Antibody Fv variants against uracil-DNA glycosylase

The target is uracil-DNA glycosylase: MSNVCRWYDQTSGMKRAWDKGLLAKAWIDNYCLNGGKNCVRKRRFETEGYVSPDYVLPDGTVDEKLKEARDKGIF

The starting Fv, numbered sequentially along each chain: VH: QVQLQESGPGLVKPSQTLSLTCSFSGFSSSSDDFAAGWIRQPSGKGLEWLAHILSTGKTFYNPSLKSRLTISKDTSKNQVSLKITSVTAADTAVYFCAHSGSGPPLLAYWGQGTLVTVSS VL: DIQMTQSTSSLSASVGDRVTITCRASQSVDGILNWYQQKPGKAVKLLIYYANYLQSGVPSRFSGSGSGTDYTLTISSLQQEDFATYFCQQFLRLRLTFGQGTKLEIK

Co-folded model of the target and the binder:
Amino acid sequence: MSNVCRWYDQTSGMKRAWDKGLLAKAWIDNYCLNGGKNCVRKRRFETEGYVSPDYVLPDGTVDEKLKEARDKGIF
Amino acid sequence: QVQLQESGPGLVKPSQTLSLTCSFSGFSSSSDDFAAGWIRQPSGKGLEWLAHILSTGKTFYNPSLKSRLTISKDTSKNQVSLKITSVTAADTAVYFCAHSGSGPPLLAYWGQGTLVTVSS
Amino acid sequence: DIQMTQSTSSLSASVGDRVTITCRASQSVDGILNWYQQKPGKAVKLLIYYANYLQSGVPSRFSGSGSGTDYTLTISSLQQEDFATYFCQQFLRLRLTFGQGTKLEIK
Repeated sequence: MSNVCRWYDQTSGMKRAWDKGLLAKAWIDNYCLNGGKNCVRKRRFETEGYVSPDYVLPDGTVDEKLKEARDKGIF
Repeated sequence: QVQLQESGPGLVKPSQTLSLTCSFSGFSSSSDDFAAGWIRQPSGKGLEWLAHILSTGKTFYNPSLKSRLTISKDTSKNQVSLKITSVTAADTAVYFCAHSGSGPPLLAYWGQGTLVTVSS
Repeated sequence: DIQMTQSTSSLSASVGDRVTITCRASQSVDGILNWYQQKPGKAVKLLIYYANYLQSGVPSRFSGSGSGTDYTLTISSLQQEDFATYFCQQFLRLRLTFGQGTKLEIK
């Protein structure tokens, strides 16, 4: 059964990066399709009201390749 | 499809509590209910965010009004409510509710607004 | 708090013109910024989310761009129905803040 995180949809940074071929599938499978379990992006929003930038991975780390792509407007 | 309708008193006297209700319709499932909130706009002025409530029940308030605001949700009725205590003429504004749908952005869908006038 | 500034309060243009509306944030919002259209007596309409993504049902003549602190909304060929006030809004942090608005008047 799919257990899709509420954070993951057409407007999610992880979904947008995935659709552009910029994100490894494991991030989607292990977090966004796993109810957002242990997702730092989800936790920070739900507890602090902070929306993580699109280059911050579900474990909270910054992906520099994503940051460069976002800064160049690729996604 | 998605429709939001604000309901409010129209006229409130100073020092009283302003109560507003927003009714939502047109969402396809309960997973489409991520966040809802309230924004106001005094005549001829900019928009001011007031409060949000998440599907988890977590609330966030504009800190300049925090002590006067209460946002609450009735999921069974698809309603979100806002109370503002101790109103003054400065609270005269059009009040909008907004809804995120299933996720961010937080203000994807808005109502048409309801005017509240604070006057003796 | 993140302040949003729209330096132009009103702008006049003709049908068919390319129109650009600007918005500046007091600190970087990393593209976590929306654009809205407001017409009197109507529900506010989301146009652009995350700086450059077009909301479903919004005409393709609308586009957004920018990064860091500086963002723009562009209407590539202005139509009569585009008479409205346009707001930017950051949603990086939940004290949501809006620009003061730019009223677009069509000659």

All structures and binding effects here are computed predictions, not measurements.

Q: Light Asp30 in CDR-L1 rests against target Pro53 and Tyr55 and hydrogen-bonds to Tyr55 and, through its backbone, Arg70. What does p.Asp30Tyr do?

A: Predicted affinity rises, and this variant becomes the template, the design on which further edits are made. Tyr30 keeps only the Pro53 contact, while light Asn52 picks up a hydrogen bond to target Arg70. An aromatic ring probably suits the proline surface better than a carboxylate does.

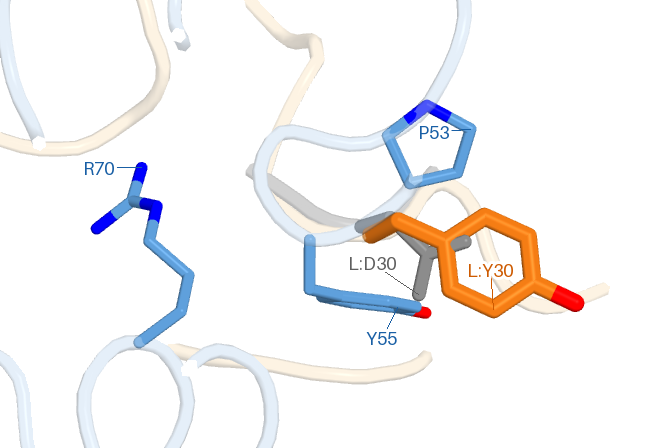
Light p.Asp30Tyr, with the old side chain gray, the new one orange, and target Pro53, Tyr55 and Arg70 blue. Here and below, any dashes link polar atoms that lie close in one sampled model; only those that persist from model to model count as bonds in the text.

Q: Heavy Asp33 forms a salt bridge with target Arg6, and heavy Phe60 covers target Thr47, Glu48 and Gly49. How do p.Asp33Asn and p.Phe60Thr fare together?

A: Predicted affinity falls sharply. The pose shifts, Asn33 meets target Phe45, and Thr60 only grazes Thr47 and Glu48. Losing the charge, the ring or both could be responsible.

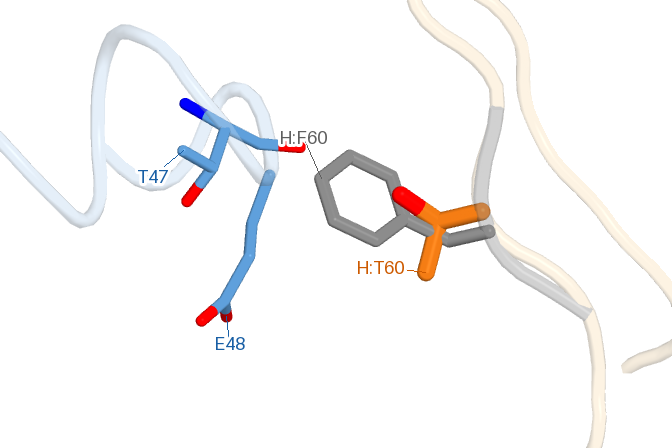
Heavy p.Phe60Thr near target Thr47 and Glu48, with the old binder laid onto the new pose.

Q: Light Leu96 in CDR-L3 has no lasting contact with the target. What comes of p.Leu96Gln?

A: Predicted affinity holds about level, and the template stays. Gln96 makes no lasting contact either, which may explain why a polar replacement is tolerated.

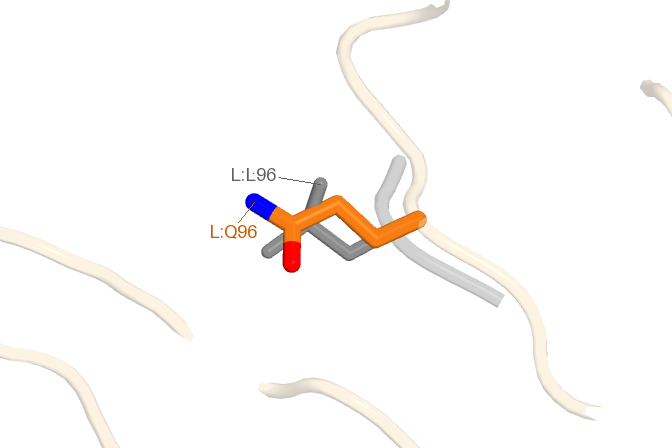
Light p.Leu96Gln, with no target residue near enough to draw.

Q: Light Tyr49, a framework residue, lies against target Thr11. How does p.Tyr49Asn compare?

A: The prediction shows little difference, so the edit is left out. Asn49 hardly reaches Thr11, suggesting that the ring's contact is dispensable.

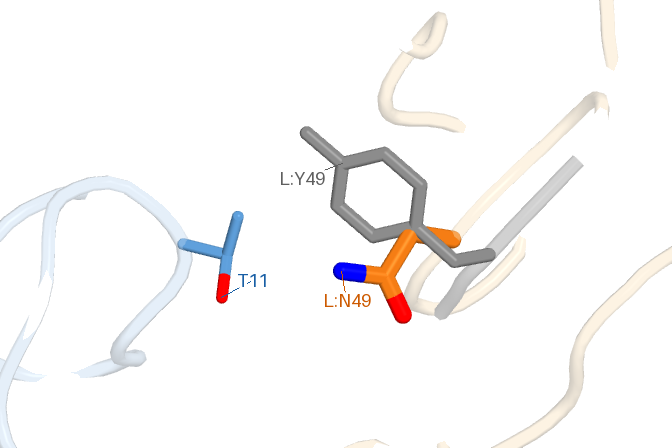
Light p.Tyr49Asn beside target Thr11.

Q: Heavy Ser102 in CDR-H3 brushes target Arg6 and Trp7. What happens with p.Ser102Thr?

A: The variant roughly ties in the prediction and is not kept. Thr102 hydrogen-bonds to target Asp9, but heavy Pro105 leaves target Thr11, perhaps offsetting any gain.

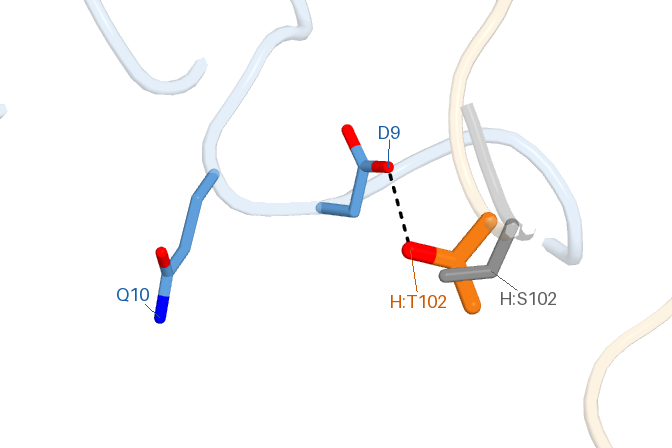
Heavy p.Ser102Thr with target Asp9 and Gln10.

Q: Heavy Gly103 skims target Trp7 and Thr11, while light Leu92 contacts target Tyr50 and pairs backbones with Val51. What about heavy p.Gly103Ser with light p.Leu92Asp?

A: The pair comes out behind in the prediction. Ser103 hydrogen-bonds to Thr11, but Asp92 has no stable hold on the target. A charge at a hydrophobic contact is a plausible cause, although neither edit is tested alone.

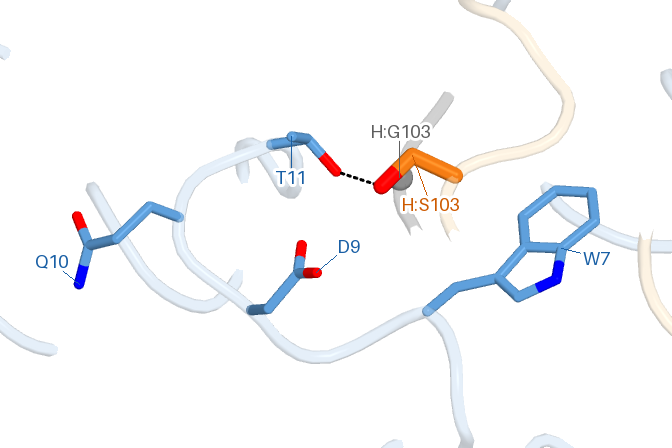
Heavy p.Gly103Ser among target Trp7, Asp9, Gln10 and Thr11.

Q: Light Asn52 hydrogen-bonds to target Arg70, and light Leu92 sits along target Tyr50 and Val51. What follows from p.Asn52Tyr plus p.Leu92Trp?

A: This variant lands far behind in the prediction. No reliable pose emerges, so contacts cannot explain the result. Either larger ring might crowd the interface.

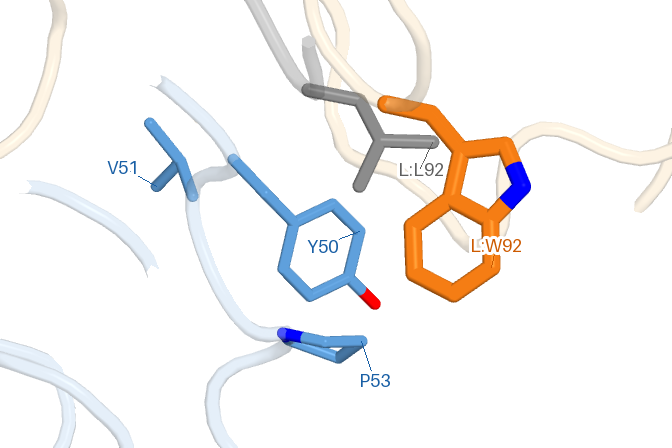
Light p.Leu92Trp with target Tyr50, Val51 and Pro53.

Q: Light Tyr53 in CDR-L2 leans on target Arg16 and Phe75. What does p.Tyr53Leu change?

A: Predicted affinity barely moves, and the template keeps its tyrosine. Leu53 retains the Arg16 contact but not Phe75, so a smaller hydrophobic group seems sufficient.

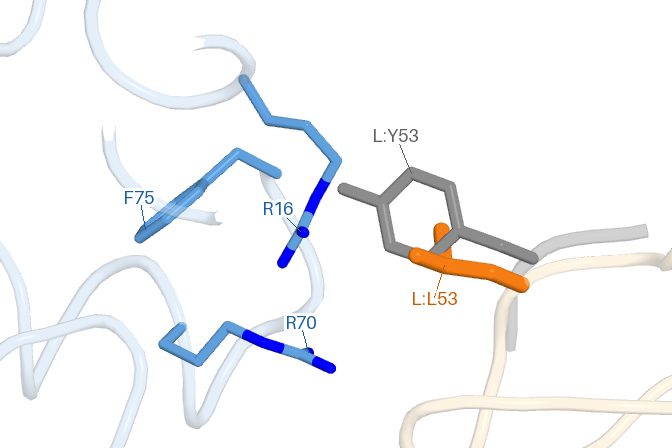
Light p.Tyr53Leu near target Arg16, Arg70 and Phe75.

Q: Light Leu94 in CDR-L3 lies over target Gly49. How does p.Leu94Phe perform?

A: It runs about even in the prediction and is set aside. Phe94 also reaches target Phe45, but heavy Leu54 and Phe60 lose touch with target Glu46 and Thr47, respectively. The ring may simply trade one contact for others.

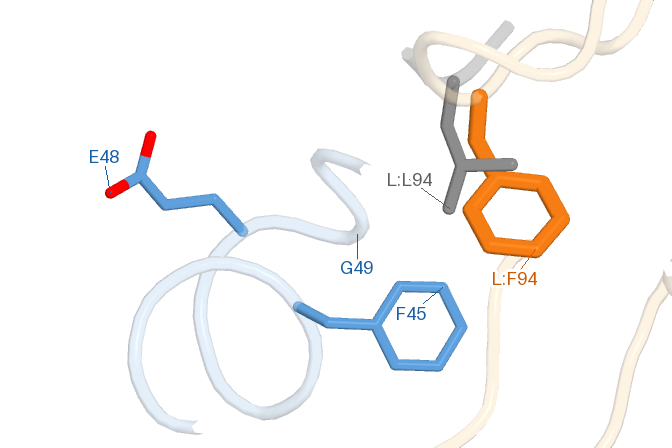
Light p.Leu94Phe with target Phe45, Glu48 and Gly49.

Q: Heavy Pro105 in CDR-H3 touches target Thr11. What is the effect of p.Pro105Ala?

A: There is a large fall in predicted affinity, with no dependable pose. Other variants lose the Thr11 contact harmlessly, so proline probably matters because its ring restricts the loop's shape.

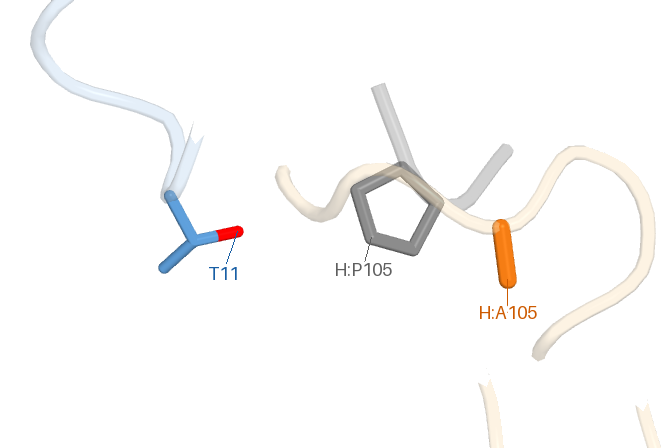
Heavy p.Pro105Ala beside target Thr11.

Q: Light Gly31 in CDR-L1 makes only glancing contact with target Arg70. What about p.Gly31Tyr?

A: The variant comes out ahead in the prediction and becomes the template. Tyr31 lies against target Arg70 and Asp71 and hydrogen-bonds to Asp71, while light Tyr53 gains hydrogen bonds to target Arg16 and the Phe75 backbone. Tyrosine seems to suit this helical patch by offering both a broad surface and a polar tip.

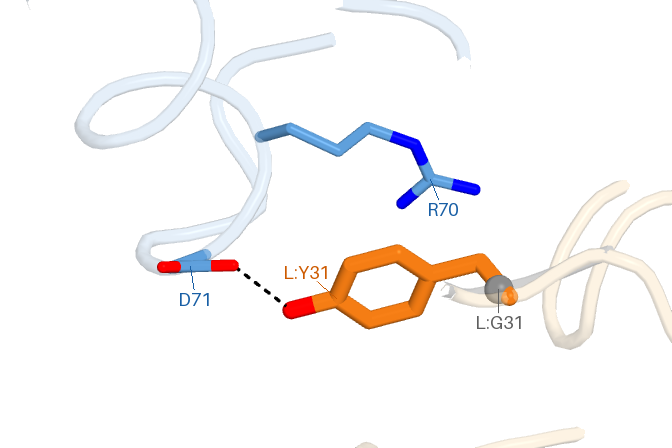
Light p.Gly31Tyr with target Arg70 and Asp71.

Q: Heavy Asp33 now just grazes target Arg6, as heavy Lys58 does target Glu46. How do p.Asp33Tyr and p.Lys58Arg compare?

A: Together they leave predicted affinity much the same, and neither is kept. The Tyr33 backbone hydrogen-bonds to Arg6, and Arg58 to the backbone of target Thr47. Light Leu94 loses its backbone bond to target Gly49, possibly cancelling these gains.

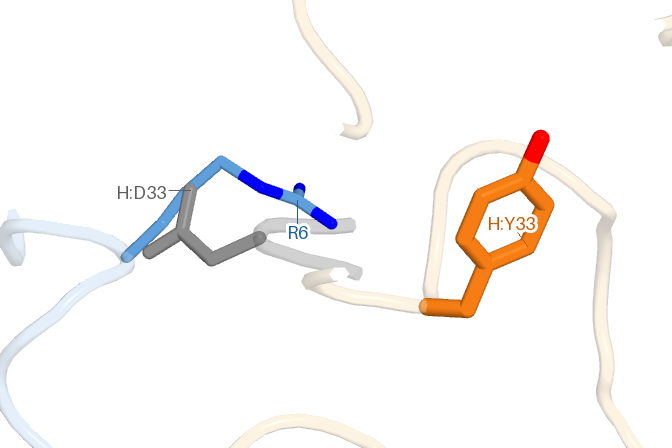
Heavy p.Asp33Tyr near target Arg6, with the old binder laid onto the new pose.

Q: With heavy Asp33 in CDR-H1 still at the fringe of target Arg6, what does p.Asp33Trp do alone?

A: Predicted affinity falls. Trp33 likewise scarcely meets Arg6, and the contacts do not explain the loss.

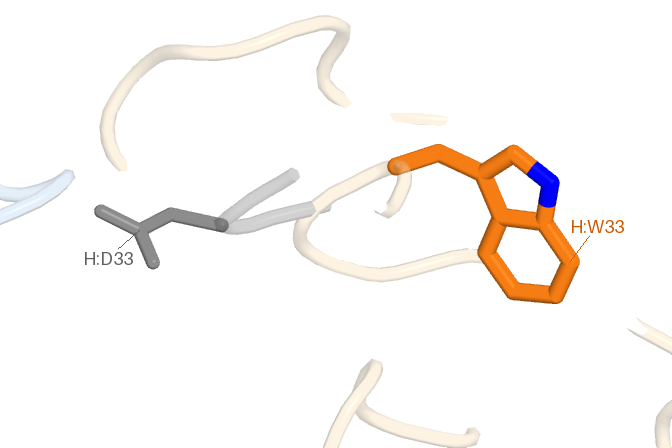
Heavy p.Asp33Trp, with the old binder laid onto the new pose and no target residue near enough to draw.

Q: Heavy Thr56 brushes target Glu46, and light Tyr31 engages target Arg70 and Asp71. What comes of heavy p.Thr56Ser with light p.Tyr31Gly?

A: The prediction puts this pair far behind. Ser56 only skims target Arg6, and Gly31 gives up Asp71 and hardly reaches Arg70. The earlier single edit at light 31 points to the missing tyrosine, though Ser56 may contribute.

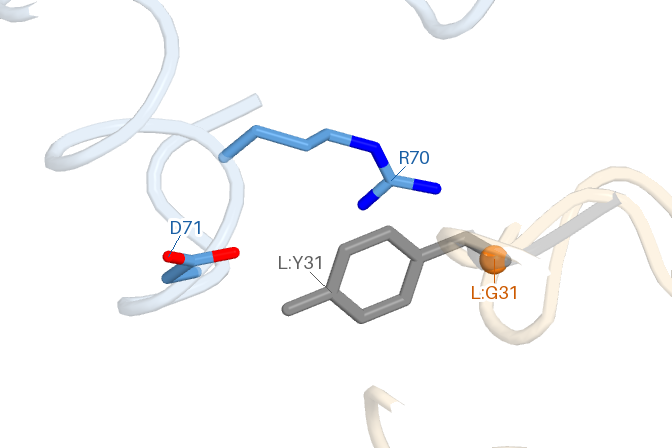
Light p.Tyr31Gly with target Arg70 and Asp71.

Q: Heavy Ala35 in CDR-H1 has no persistent target contact, and the heavy Gly103 backbone hydrogen-bonds to target Asp9. What happens with p.Ala35Val and p.Gly103Thr?

A: Predicted affinity rises, and both edits enter the template. Val35 meets target Trp7. Thr103 keeps the backbone bond, adds hydrogen bonds to target Asp9 and Thr11, and nestles against Thr11. A hydrophobic group by the indole and a hydroxyl among polar partners both look suitable, but their shares cannot be separated.

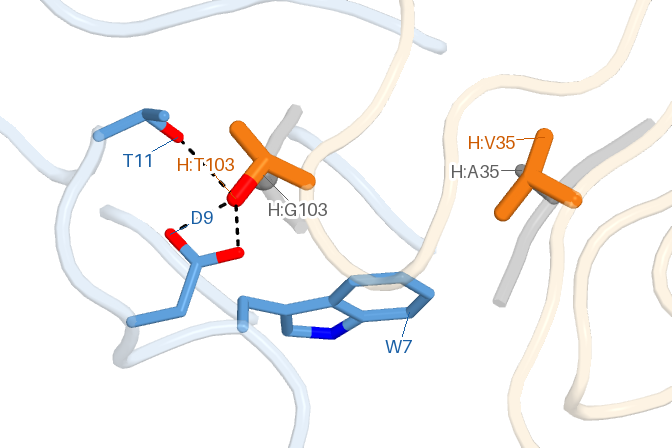
Heavy p.Gly103Thr and p.Ala35Val with target Trp7, Asp9 and Thr11.

Q: Heavy Ser55 in CDR-H2 hydrogen-bonds to target Arg6. How does p.Ser55Trp fare?

A: It comes out behind in the prediction. Trp55 spreads across target Arg6, Trp7 and Glu46, but the hydrogen bond disappears and heavy Pro104 leaves target Phe45. The added surface apparently fails to repay those losses.

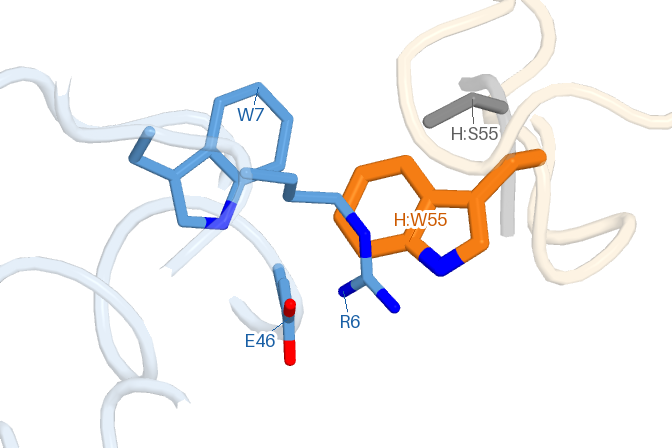
Heavy p.Ser55Trp among target Arg6, Trp7 and Glu46.

Q: Heavy Pro104 in CDR-H3 sits against target Trp7 and Phe45. What does p.Pro104Phe bring?

A: Predicted affinity is essentially unchanged, so proline stays. Phe104 contacts target Phe45 and Val51 and makes a backbone hydrogen bond to Thr11, while heavy Ser102 loses its bond to target Asp9. Either ring seems able to serve this hydrophobic patch.

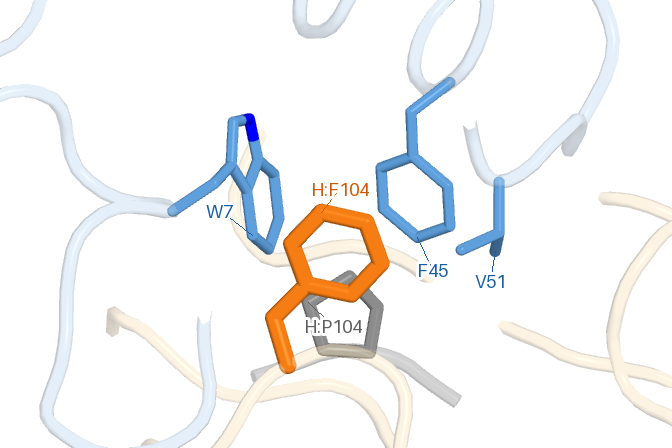
Heavy p.Pro104Phe with target Trp7, Phe45 and Val51.

Q: Light Tyr31 rests on target Arg70 and hydrogen-bonds to Asp71. What follows from p.Tyr31Asp?

A: Predicted affinity falls steeply. Asp31 forms a salt bridge with Arg70 but loses the bond to Asp71. The salt bridge apparently cannot replace the ring, and Asp71 may repel the new negative charge.

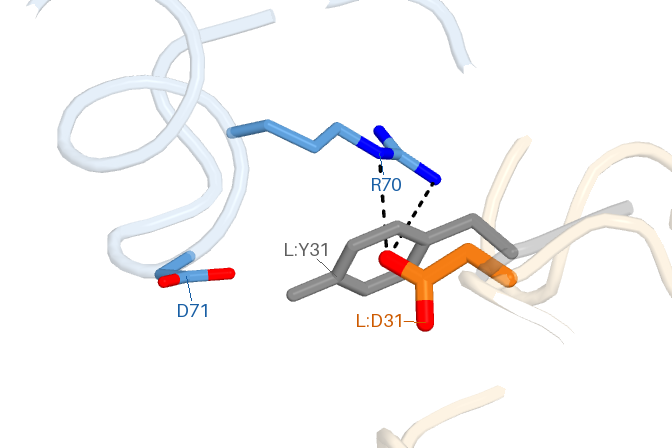
Light p.Tyr31Asp with target Arg70 and Asp71.

The best design, far ahead of the start in the prediction and with a confidently modelled interface, carries light p.Asp30Tyr and p.Gly31Tyr and heavy p.Ala35Val and p.Gly103Thr: VH: QVQLQESGPGLVKPSQTLSLTCSFSGFSSSSDDFVAGWIRQPSGKGLEWLAHILSTGKTFYNPSLKSRLTISKDTSKNQVSLKITSVTAADTAVYFCAHSGSTPPLLAYWGQGTLVTVSS VL: DIQMTQSTSSLSASVGDRVTITCRASQSVYYILNWYQQKPGKAVKLLIYYANYLQSGVPSRFSGSGSGTDYTLTISSLQQEDFATYFCQQFLRLRLTFGQGTKLEIK

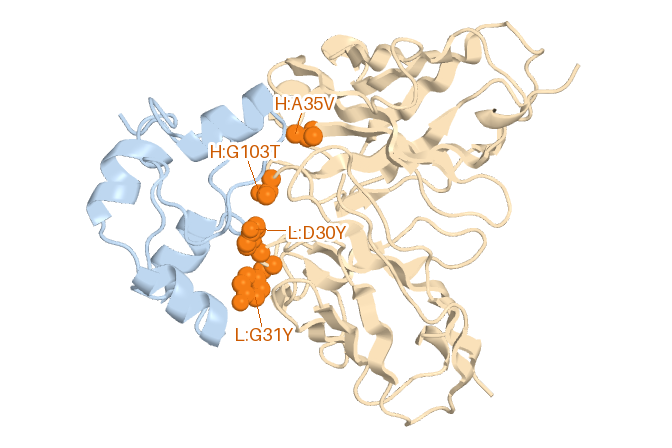
The final complex, with the target pale blue, the binder pale orange and side chains that differ from the start as orange spheres.

On the light chain, the predictions favor tyrosines at 30 and 31, facing target Pro53 and the helical Arg70 and Asp71. They also support keeping light Leu92 along target Tyr50 and Val51, light Asn52 by target Arg70, and heavy Phe60 over target Thr47 to Gly49, although that evidence comes from paired edits.

On the heavy chain, they favor Val35 against target Trp7 together with Thr103 bonded to target Asp9 and Thr11. They also favor a small polar residue at 55 for target Arg6, and proline at 105, while 104 accepts proline or phenylalanine.

The changes to avoid are glycine or aspartate at light 31, alanine at heavy 105, and tryptophan at heavy 33 or 55. Against this target, a larger side chain or a new salt bridge does not by itself raise predicted affinity.